Mutating an antibody Fv against a Bacillales HPr protein

The target was an HPr family phosphocarrier protein from Bacillales, or possibly one domain of it.

Target sequence: MLSHTETMVRIVQEANEFQSSIVLKYNNKFIDAKSLLGLYTTMSDSEEYELHVNGTDAAEATKAMVQVFEKYGLRVKVAAS

The binder was an antibody Fv, made of a heavy (H:) and a light (L:) variable domain.

Starting design: VH: EVQLQQSGPVLVKPGASVKISCKASGYDFDFYAIHWVRQSNGKSLEWIGRIRPSIGSISYKHNFKDKASLTVDKSSSTAYMELHSLTSEDSAVYYCARNQYYYWGQGTTLTVSS VL: QAVVTQESALTTSPGETVTLTCRSSTGAVTLRGNANWVQEKPDHLFTGLIAGDGTRNPGVPARFSGSLIGDKAALTITGAQTEDEAIYFCALLYDTTWVFGGGTKLTVL

Backbone model:
Amino acid sequence: MLSHTETMVRIVQEANEFQSSIVLKYNNKFIDAKSLLGLYTTMSDSEEYELHVNGTDAAEATKAMVQVFEKYGLRVKVAAS
Amino acid sequence: EVQLQQSGPVLVKPGASVKISCKASGYDFDFYAIHWVRQSNGKSLEWIGRIRPSIGSISYKHNFKDKASLTVDKSSSTAYMELHSLTSEDSAVYYCARNQYYYWGQGTTLTVSS
Amino acid sequence: QAVVTQESALTTSPGETVTLTCRSSTGAVTLRGNANWVQEKPDHLFTGLIAGDGTRNPGVPARFSGSLIGDKAALTITGAQTEDEAIYFCALLYDTTWVFGGGTKLTVL
Repeated sequence: MLSHTETMVRIVQEANEFQSSIVLKYNNKFIDAKSLLGLYTTMSDSEEYELHVNGTDAAEATKAMVQVFEKYGLRVKVAAS
Repeated sequence: EVQLQQSGPVLVKPGASVKISCKASGYDFDFYAIHWVRQSNGKSLEWIGRIRPSIGSISYKHNFKDKASLTVDKSSSTAYMELHSLTSEDSAVYYCARNQYYYWGQGTTLTVSS
Repeated sequence: QAVVTQESALTTSPGETVTLTCRSSTGAVTLRGNANWVQEKPDHLFTGLIAGDGTRNPGVPARFSGSLIGDKAALTITGAQTEDEAIYFCALLYDTTWVFGGGTKLTVL
């Protein structure tokens, strides 16, 4: 029942719980998952995004972010590290 | 609206264990971390740890690793913190807070007295 | 261990702009490590004001804003109100560990 706006807020809230860099790649653009403005200007209901996570908490961050994407019906592929 | 309702104040003797509850309502409990924080005399805040119900991950501050145990009961939307081997230095007000510290419980006063 | 330093006390007047700061002992505060800002009012009433990306929590008055100023996180209250008299904490994330500052007592005369 969340709007598109509420979904992006949730992504930002979860991403900011982690020290790791969390970046989404789509159409050769890189989106900082910690930036609400960045998500608003780039993210749509369209294609599969690549999830790039780097940092000491990357494994936990990746699991958490994938679950957020899955909950809201968004497609994400974890990038090879 | 989001609410975090904590269990009532506790008075115990040194060496005891206690379990503090934090019942959440008004949001999807599984998908938000719960943080535990204490406030001692002098008004300082100490982060104790956090738990993510959705993935089951737990993190503790190093000095609380053997002092605190964090659990959740998803069916009742309740987070728990058990505190072990209590001493008078553990007397404080203990809070649960939702991710990013937006929403806080009302606090649970713990008094450890011989 | 990392230390988070805040002003111990600040005084302002209604209608004035006041800025509270939050400094990390380990280096500059960055966008990815923006402070979470929390307000404590009397009788242990805690509420979150500013998220880690610098945005306001829903329902928080627009006079509160989070930013970076130099190497510190900052909470600015533009047009302070008497009800803003409170203690303000920042929290910073170091790997998987959160550290709170000592809090700033804001007095509004």

The site was largely helical, with one stretch running from R10 to E17 and another from E60 to Y72. Beside them lay loop residues such as F18, Q19, K34 and T56, and the helical L36. Target residues carry no prefix here, and numbering is sequential along each chain rather than by an antibody scheme.

No affinity was measured: every structure and outcome below is a computed prediction. Each mutant was built on and compared with the template, meaning the best design so far, which was replaced only when a mutant improved on it.

1. The first mutant combined H:A33I, H:N99R and L:Y94T. H:N99, in CDR-H3, had packed against E17, while H:A33 grazed E17 and L:Y94 grazed Q19. The combination was predicted to be deleterious. No reliable bound structure emerged, so the new contacts were unknown. Arginine might seem a natural partner for E17, but it and isoleucine both added bulk near that glutamate and may have crowded it.

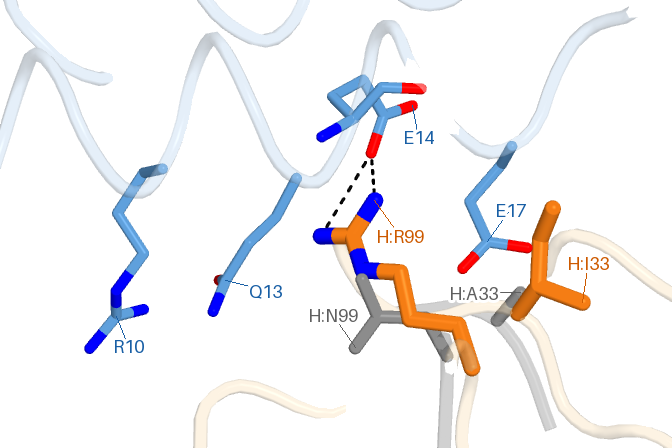
H:N99R and H:A33I are shown near R10, Q13, E14 and E17, with old side chains in gray, new ones in orange and target residues in blue. Throughout, dashed lines are the polar contacts of just the one model drawn; the text follows the consensus of the predictions, so the two can differ.

2. H:N99L replaced the asparagine resting on E17, and L:R32G removed a CDR-L1 arginine with no lasting target contact. The pair was predicted to be neutral. Neither new residue engaged the target steadily. H:Q100 traded its hydrogen bonds to E17 for packing, and H:Y101 settled against Q13, so gains and losses may have cancelled.

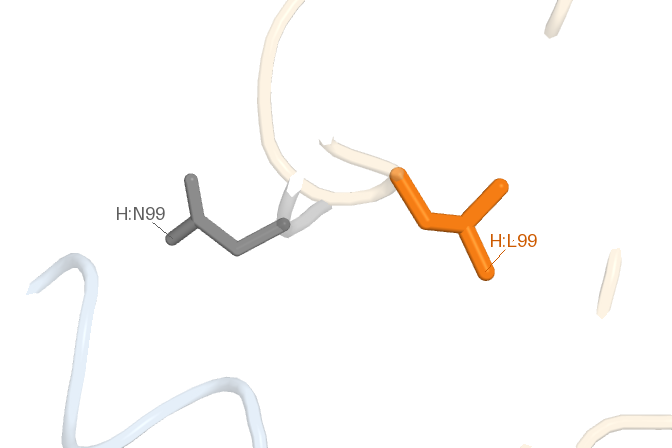
H:N99L is shown with the old binder laid onto the new pose and no target residue near enough to draw.

3. Next came H:H35Y with L:G52N. The CDR-H1 histidine had hydrogen-bonded to E17, and the CDR-L2 glycine had brushed N16. This mutant was predicted to be deleterious, and its pose was uncertain. Tyrosine can donate a hydrogen bond too, but its longer reach may not have suited the spacing to E17. The asparagine could also have contributed.

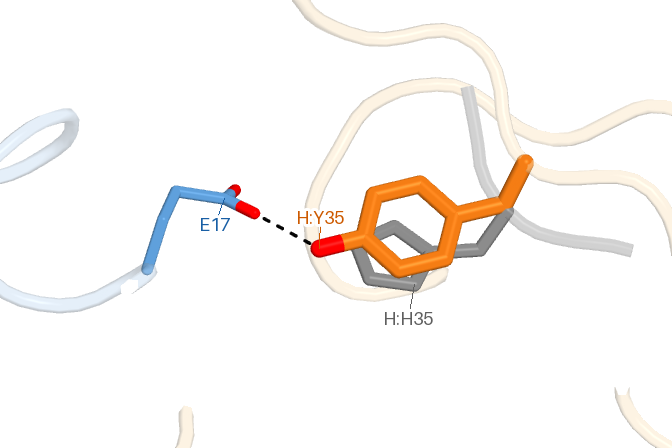
H:H35Y is shown beside E17.

4. H:N99L, at the E17 contact, was now paired with L:D53N, whose CDR-L2 aspartate had lightly touched V12, N16, K34 and L36. The predicted effect was neutral. L:N53 hydrogen-bonded to the K34 backbone, the leucine found no steady partner, and H:Q100 lost a hydrogen bond to E17. One polar contact had perhaps simply replaced another.

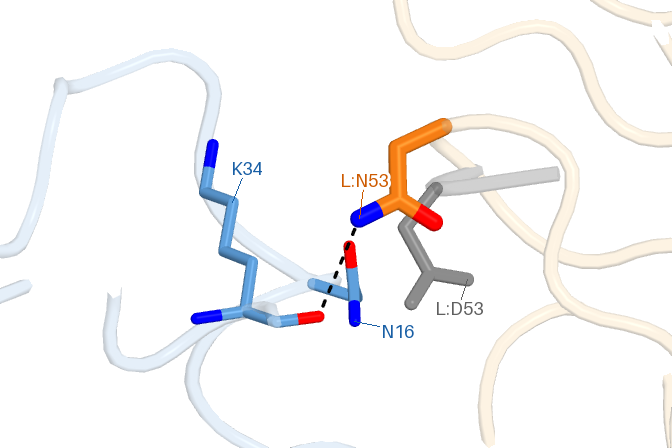
L:D53N is shown near N16 and K34, with the old binder laid onto the new pose.

5. H:Y32F and H:S57L each removed a hydroxyl. The CDR-H1 tyrosine had packed on R10, and the CDR-H2 serine had both packed on and hydrogen-bonded to E60. Together they were predicted to be deleterious. The complex could not be modelled with confidence. Leucine cannot hydrogen-bond to a carboxylate through its side chain, making it a plausible cause, although the phenylalanine was not cleared.

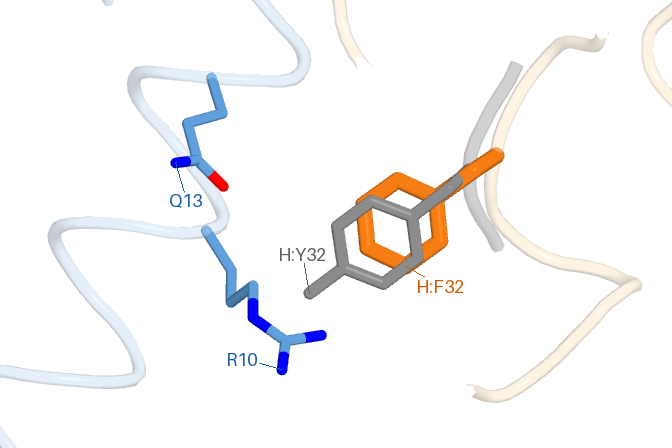
H:Y32F is shown with R10 and Q13.

6. H:D28Y, H:S54G and H:I55L all faced one target helix. H:D28 had formed a salt bridge with K71, H:S54 had hydrogen-bonded to Q67, and H:I55 had lain against K63, A64 and Q67. This set was predicted to be strongly deleterious, and it gave no dependable pose. Removing both the charge that paired with K71 and the hydroxyl that met Q67 may have loosened this edge of the interface.

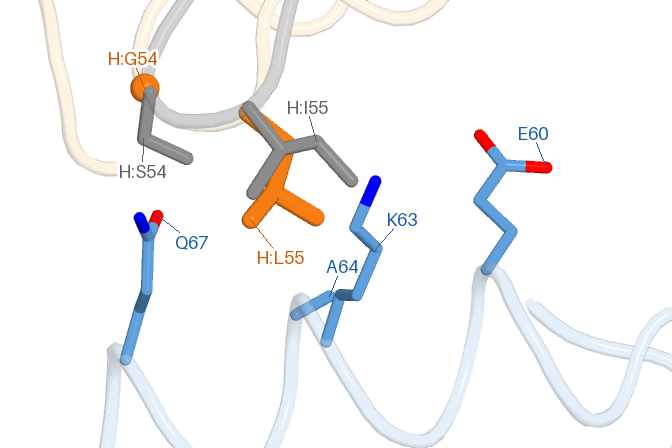
H:I55L and H:S54G are shown near E60, K63, A64 and Q67, with the mutant laid onto the template's pose.

7. H:Q100Y was made with L:W98Y. The CDR-H3 glutamine had packed on N16 and hydrogen-bonded to its backbone and to E17; the CDR-L3 tryptophan had only skimmed those residues. The prediction was strongly deleterious, with no trustworthy placement on the target. A rigid aromatic ring probably could not reproduce the bonding of a flexible amide, though the mutations were not separated.

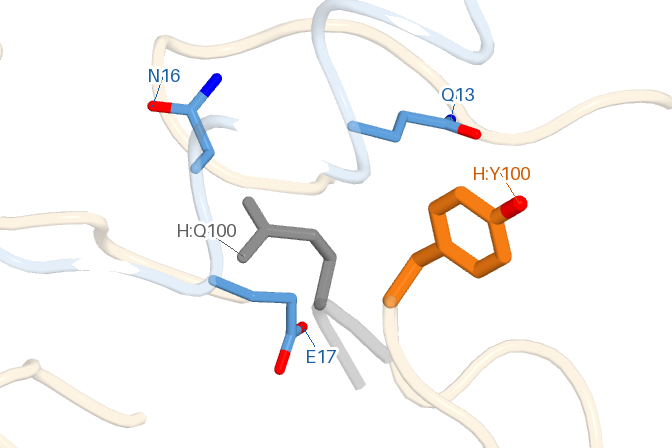
H:Q100Y is shown with Q13, N16 and E17.

8. H:S54L replaced the serine bonded to Q67, and L:R32G again removed an arginine without a steady partner. The mutant was predicted to be deleterious. Its binding mode remained unresolved. Because L:R32G had been tolerated in mutant 2, suspicion fell on the leucine, which added bulk and offered Q67 no hydroxyl.

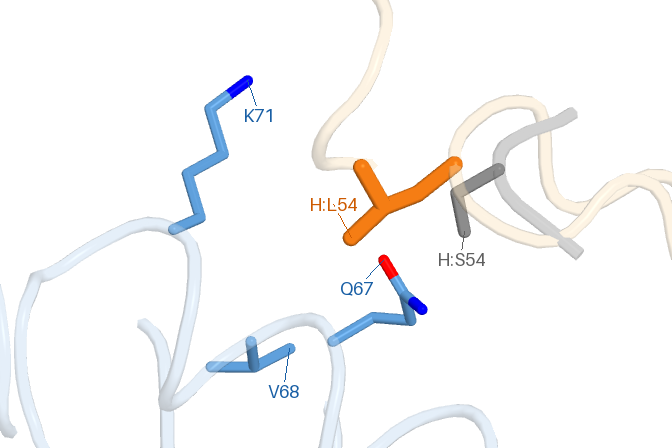
H:S54L is shown near Q67, V68 and K71.

9. H:I34M changed a CDR-H1 residue with no regular target contact, and L:W98R changed the tryptophan that skimmed N16 and E17. The pair was predicted to be beneficial and became the template. L:R98 formed a salt bridge with E17 and hydrogen-bonded to its backbone, and H:R50 gained a salt bridge to the same glutamate. Well-placed positive charge around E17 was the likeliest explanation. H:M34 stayed out of contact, but an indirect contribution could not be excluded.

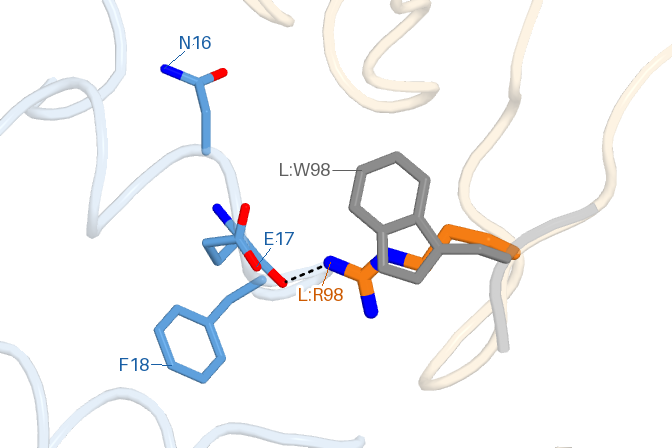
L:W98R is shown with N16, E17 and F18.

10. H:R50N and H:R52T exchanged CDR-H2 arginines for short polar residues. H:R50 had paired with E17 and E60 and bonded to the E17 backbone. H:R52 had paired with E14 and E17 and packed on F18 and E60. Their joint replacement was predicted to be strongly deleterious, leaving no convincing pose. Asparagine and threonine presumably lacked the reach and charge to satisfy this cluster of glutamates.

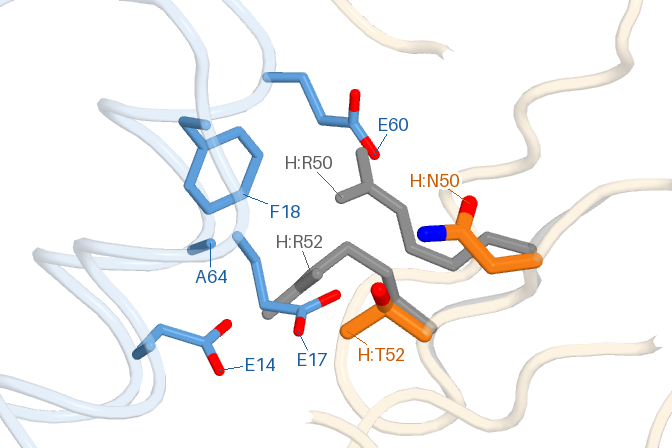
H:R52T and H:R50N are shown near E14, E17, F18, E60 and A64, with the mutant laid onto the template's pose.

11. H:N99L was tried with L:L31T and L:T55I. The asparagine had packed on E17, while neither light-chain residue had held a target contact. This combination was predicted to be beneficial, and all three mutations were carried forward. L:I55, in CDR-L2, reached V9, V12 and L36, and H:L99 packed on Q13 and E17. L:T31 made no steady contact, H:Q100 lost a hydrogen bond to E17, and L:D53 stopped packing on V12. Since H:N99L had appeared in neutral mutants before, isoleucine covering a hydrophobic patch was an attractive, though unproven, explanation.

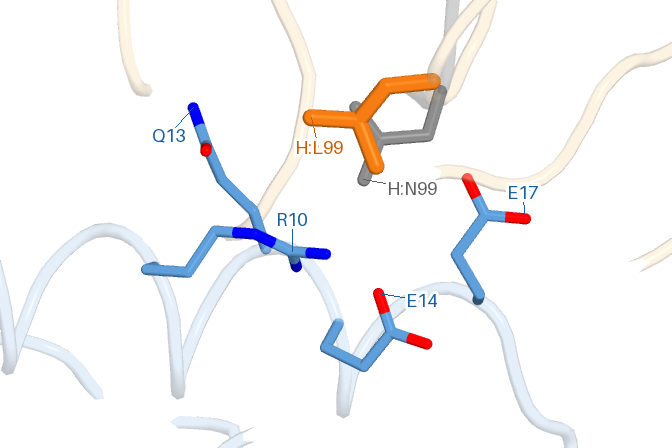
H:N99L is shown with R10, Q13, E14 and E17.

12. H:R52K was combined with L:G33I. The arginine had made salt bridges with E14, E17 and E60 and packed on F18; the CDR-L1 glycine had just touched N16. The result was predicted to be strongly deleterious. The lysine paired only with E14 and sat near the like-charged R10, while H:R50 lost its bond to the E17 backbone. L:I33 packed on N16 and K34. Charge alone seemed insufficient at H:52, perhaps because arginine's broad guanidinium can span neighboring carboxylates, although the isoleucine may have shared the blame.

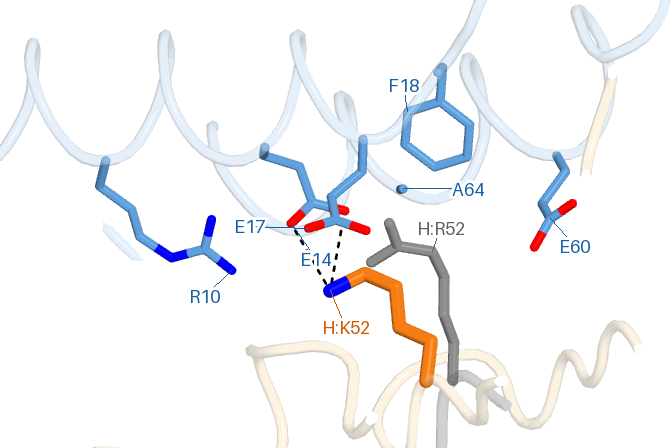
H:R52K is shown among R10, E14, E17, F18, E60 and A64.

13. This mutant carried H:Y32D, L:D53N and L:D95L. H:Y32 had packed on R10, L:D53 had hydrogen-bonded to the L36 backbone, and L:D95 in CDR-L3 had hydrogen-bonded to T56. The changes were predicted to be strongly deleterious. H:D32 lay close to E14, L:N53 had no stable partner, and L:L95 merely packed on T56. H:F31 also lost its backbone bond to R10, and L:I55 came off L36. Trading an aromatic ring for a charge repelled by E14 probably accounted for part of the loss.

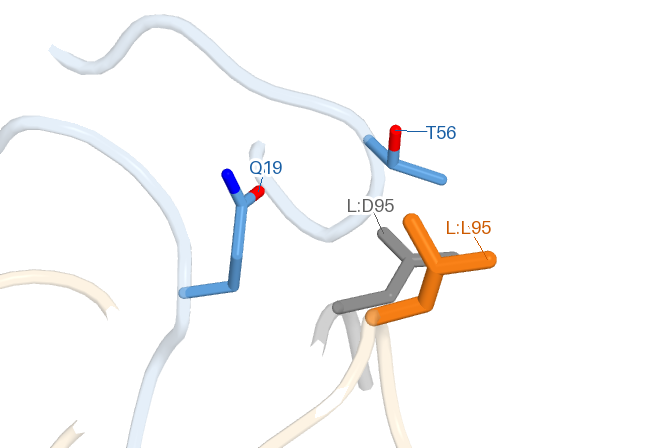
L:D95L is shown with Q19 and T56.

14. L:G33R and L:G52S added side chains to glycines that had each grazed N16. They were predicted to be deleterious. The serine packed on N16, the arginine found no steady contact, and L:N34 gained a bond to the N16 backbone. These contacts did not explain the decline. The loops may have needed glycine's small size or backbone freedom, consistent with mutants 3 and 12.

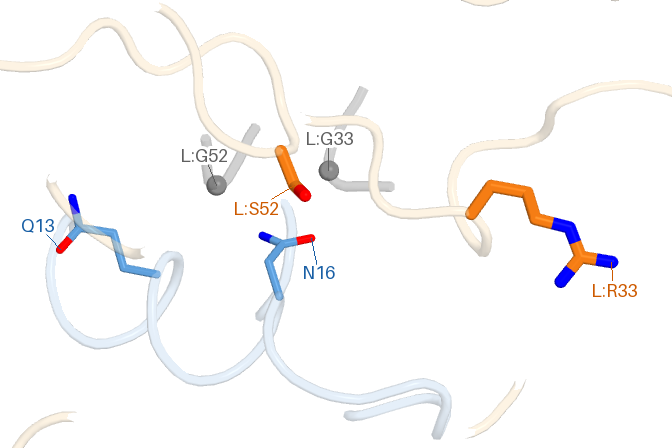
L:G52S and L:G33R are shown near Q13 and N16.

15. H:S54L and L:D53N accompanied the reversion H:L99N. The serine had bonded to Q67, the aspartate had bonded to the L36 backbone, and the leucine had packed on Q13 and E17. A deleterious effect was predicted. H:L54 only packed on Q67, H:N99 kept E17 but not Q13, and L:N53 disengaged. H:I55 also lost A64. New bonds from L:N34 to the N16 and F18 backbones apparently did not compensate. As in mutants 6 and 8, losing H:S54 was a reasonable suspect.

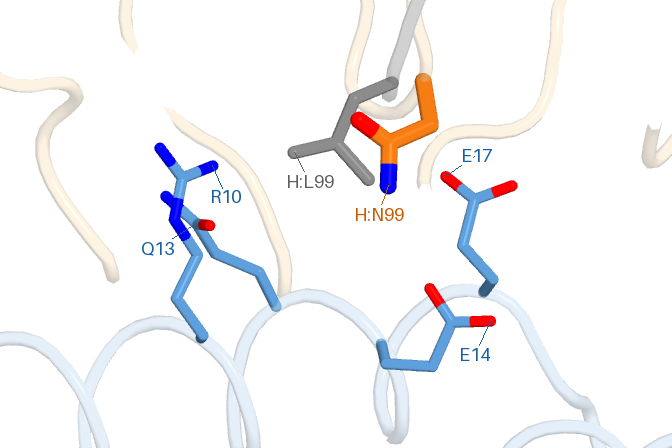
H:L99N is shown with R10, Q13, E14 and E17.

16. H:I55L was paired with H:Y102D. The isoleucine had packed on K63 and A64, and the CDR-H3 tyrosine had hydrogen-bonded to Q13. The mutant was predicted to be beneficial and became the new template. H:L55 covered Q67 as well as K63 and A64, whereas H:D102 hardly reached Q13. H:Q100 regained its hydrogen bond to E17, and L:D53 packed on K34. Leucine may have fitted the helix better, or the smaller aspartate may have let CDR-H3 settle. Either way, H:I55L now looked an unlikely cause of the loss in mutant 6.

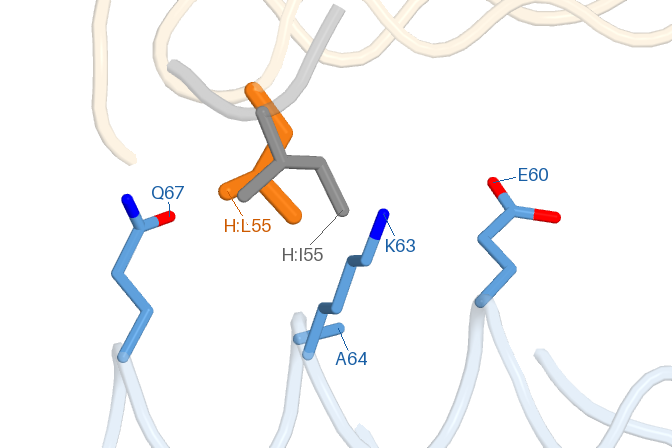
H:I55L is shown against E60, K63, A64 and Q67.

17. H:L99M replaced the leucine lying on Q13, E14 and E17, and L:D95S replaced an aspartate by then only loosely touching Q19, T56 and D57. These mutations were predicted to be neutral. Methionine kept the leucine's partners and added R10, while serine packed on Q19 and made a backbone hydrogen bond to T56. L:D53 lost its packing on K34. Both positions seemed to accept these alternatives, but extra contacts did not bring a predicted gain.

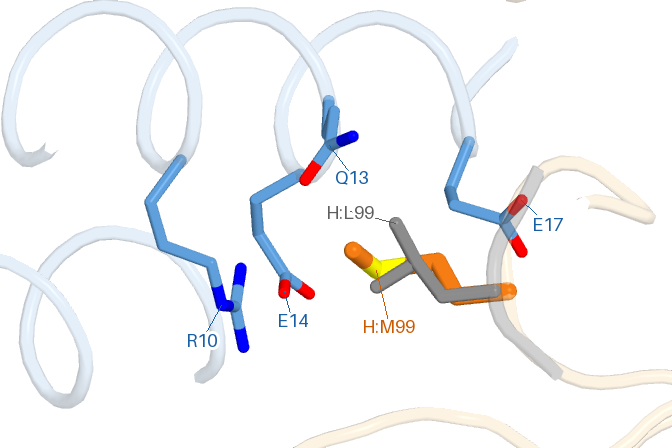
H:L99M is shown with R10, Q13, E14 and E17.

18. L:R32N, L:D53N and L:N57L altered the light chain. L:R32 had brushed N16, D32, K34 and S35; L:D53 had packed on K34 and bonded to the L36 backbone; L:N57 had no consistent contact. The predicted outcome was neutral, so the template stayed. L:N32 grazed Q19 and K34, L:L57 grazed Q13, and L:N53 lost hold of the target. New backbone bonds, from H:Q100 to Q13 and from L:N34 to N16, may have offset that loss.

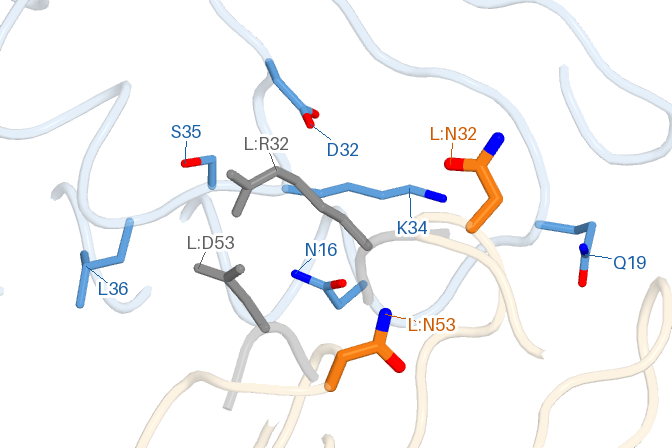
L:D53N and L:R32N are shown near N16, Q19, D32, K34, S35 and L36.

The best design overall was mutant 16, carrying H:I34M, H:I55L, H:N99L, H:Y102D, L:L31T, L:T55I and L:W98R. It was predicted to be a large improvement on the start, and its interface was modelled with confidence.

Final design: VH: EVQLQQSGPVLVKPGASVKISCKASGYDFDFYAMHWVRQSNGKSLEWIGRIRPSLGSISYKHNFKDKASLTVDKSSSTAYMELHSLTSEDSAVYYCARLQYDYWGQGTTLTVSS VL: QAVVTQESALTTSPGETVTLTCRSSTGAVTTRGNANWVQEKPDHLFTGLIAGDGIRNPGVPARFSGSLIGDKAALTITGAQTEDEAIYFCALLYDTTRVFGGGTKLTVL

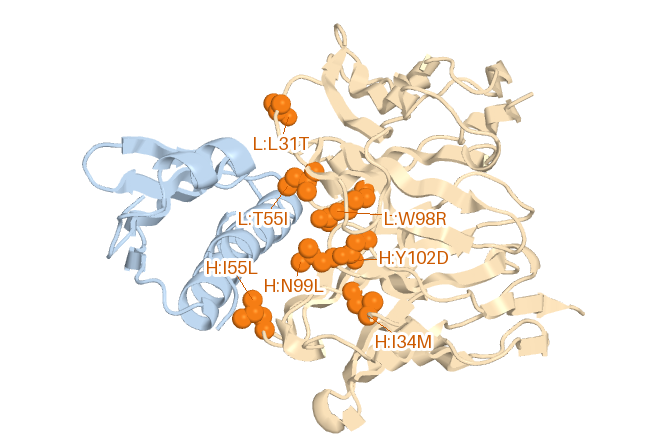
The whole final complex is shown with the target in pale blue, the binder in pale orange and side chains that differ from the start as orange spheres.

Because mutations always came in groups, the lessons for single positions remained inferences. Above all, the predictions favored surrounding E17 with positive charges and hydrogen-bond donors: arginine at H:50 and L:98, histidine at H:35, and glutamine at H:100, which also held N16. The neighboring glutamates were served by arginines as well, H:R52 for E14 and H:R50 for E60.

Around that core, the predictions favored small hydroxyl-bearing residues at H:54 and H:57 for Q67 and E60, and an aspartate at H:28 for K71. Aromatic H:F31 and H:Y32 covered R10, with H:F31 also lying along Q67, V68, K71 and Y72. Medium-sized hydrophobic side chains suited H:55 against K63, A64 and Q67, L:55 against V12 and L36, L:93 against F18 and Q19, and H:99, where leucine or methionine lay across Q13, E14 and E17.

The predictions argued against replacing the CDR-H2 arginines, even with lysine at H:52, and against placing an acid at H:32 near E14. They also disfavored tyrosine at H:35 or H:100, arginine at H:99, leucine in place of the interface serines, and side chains on L:G33 or L:G52. L:32 appeared tolerant, and neutral mutants also carried asparagine at L:53 or serine at L:95.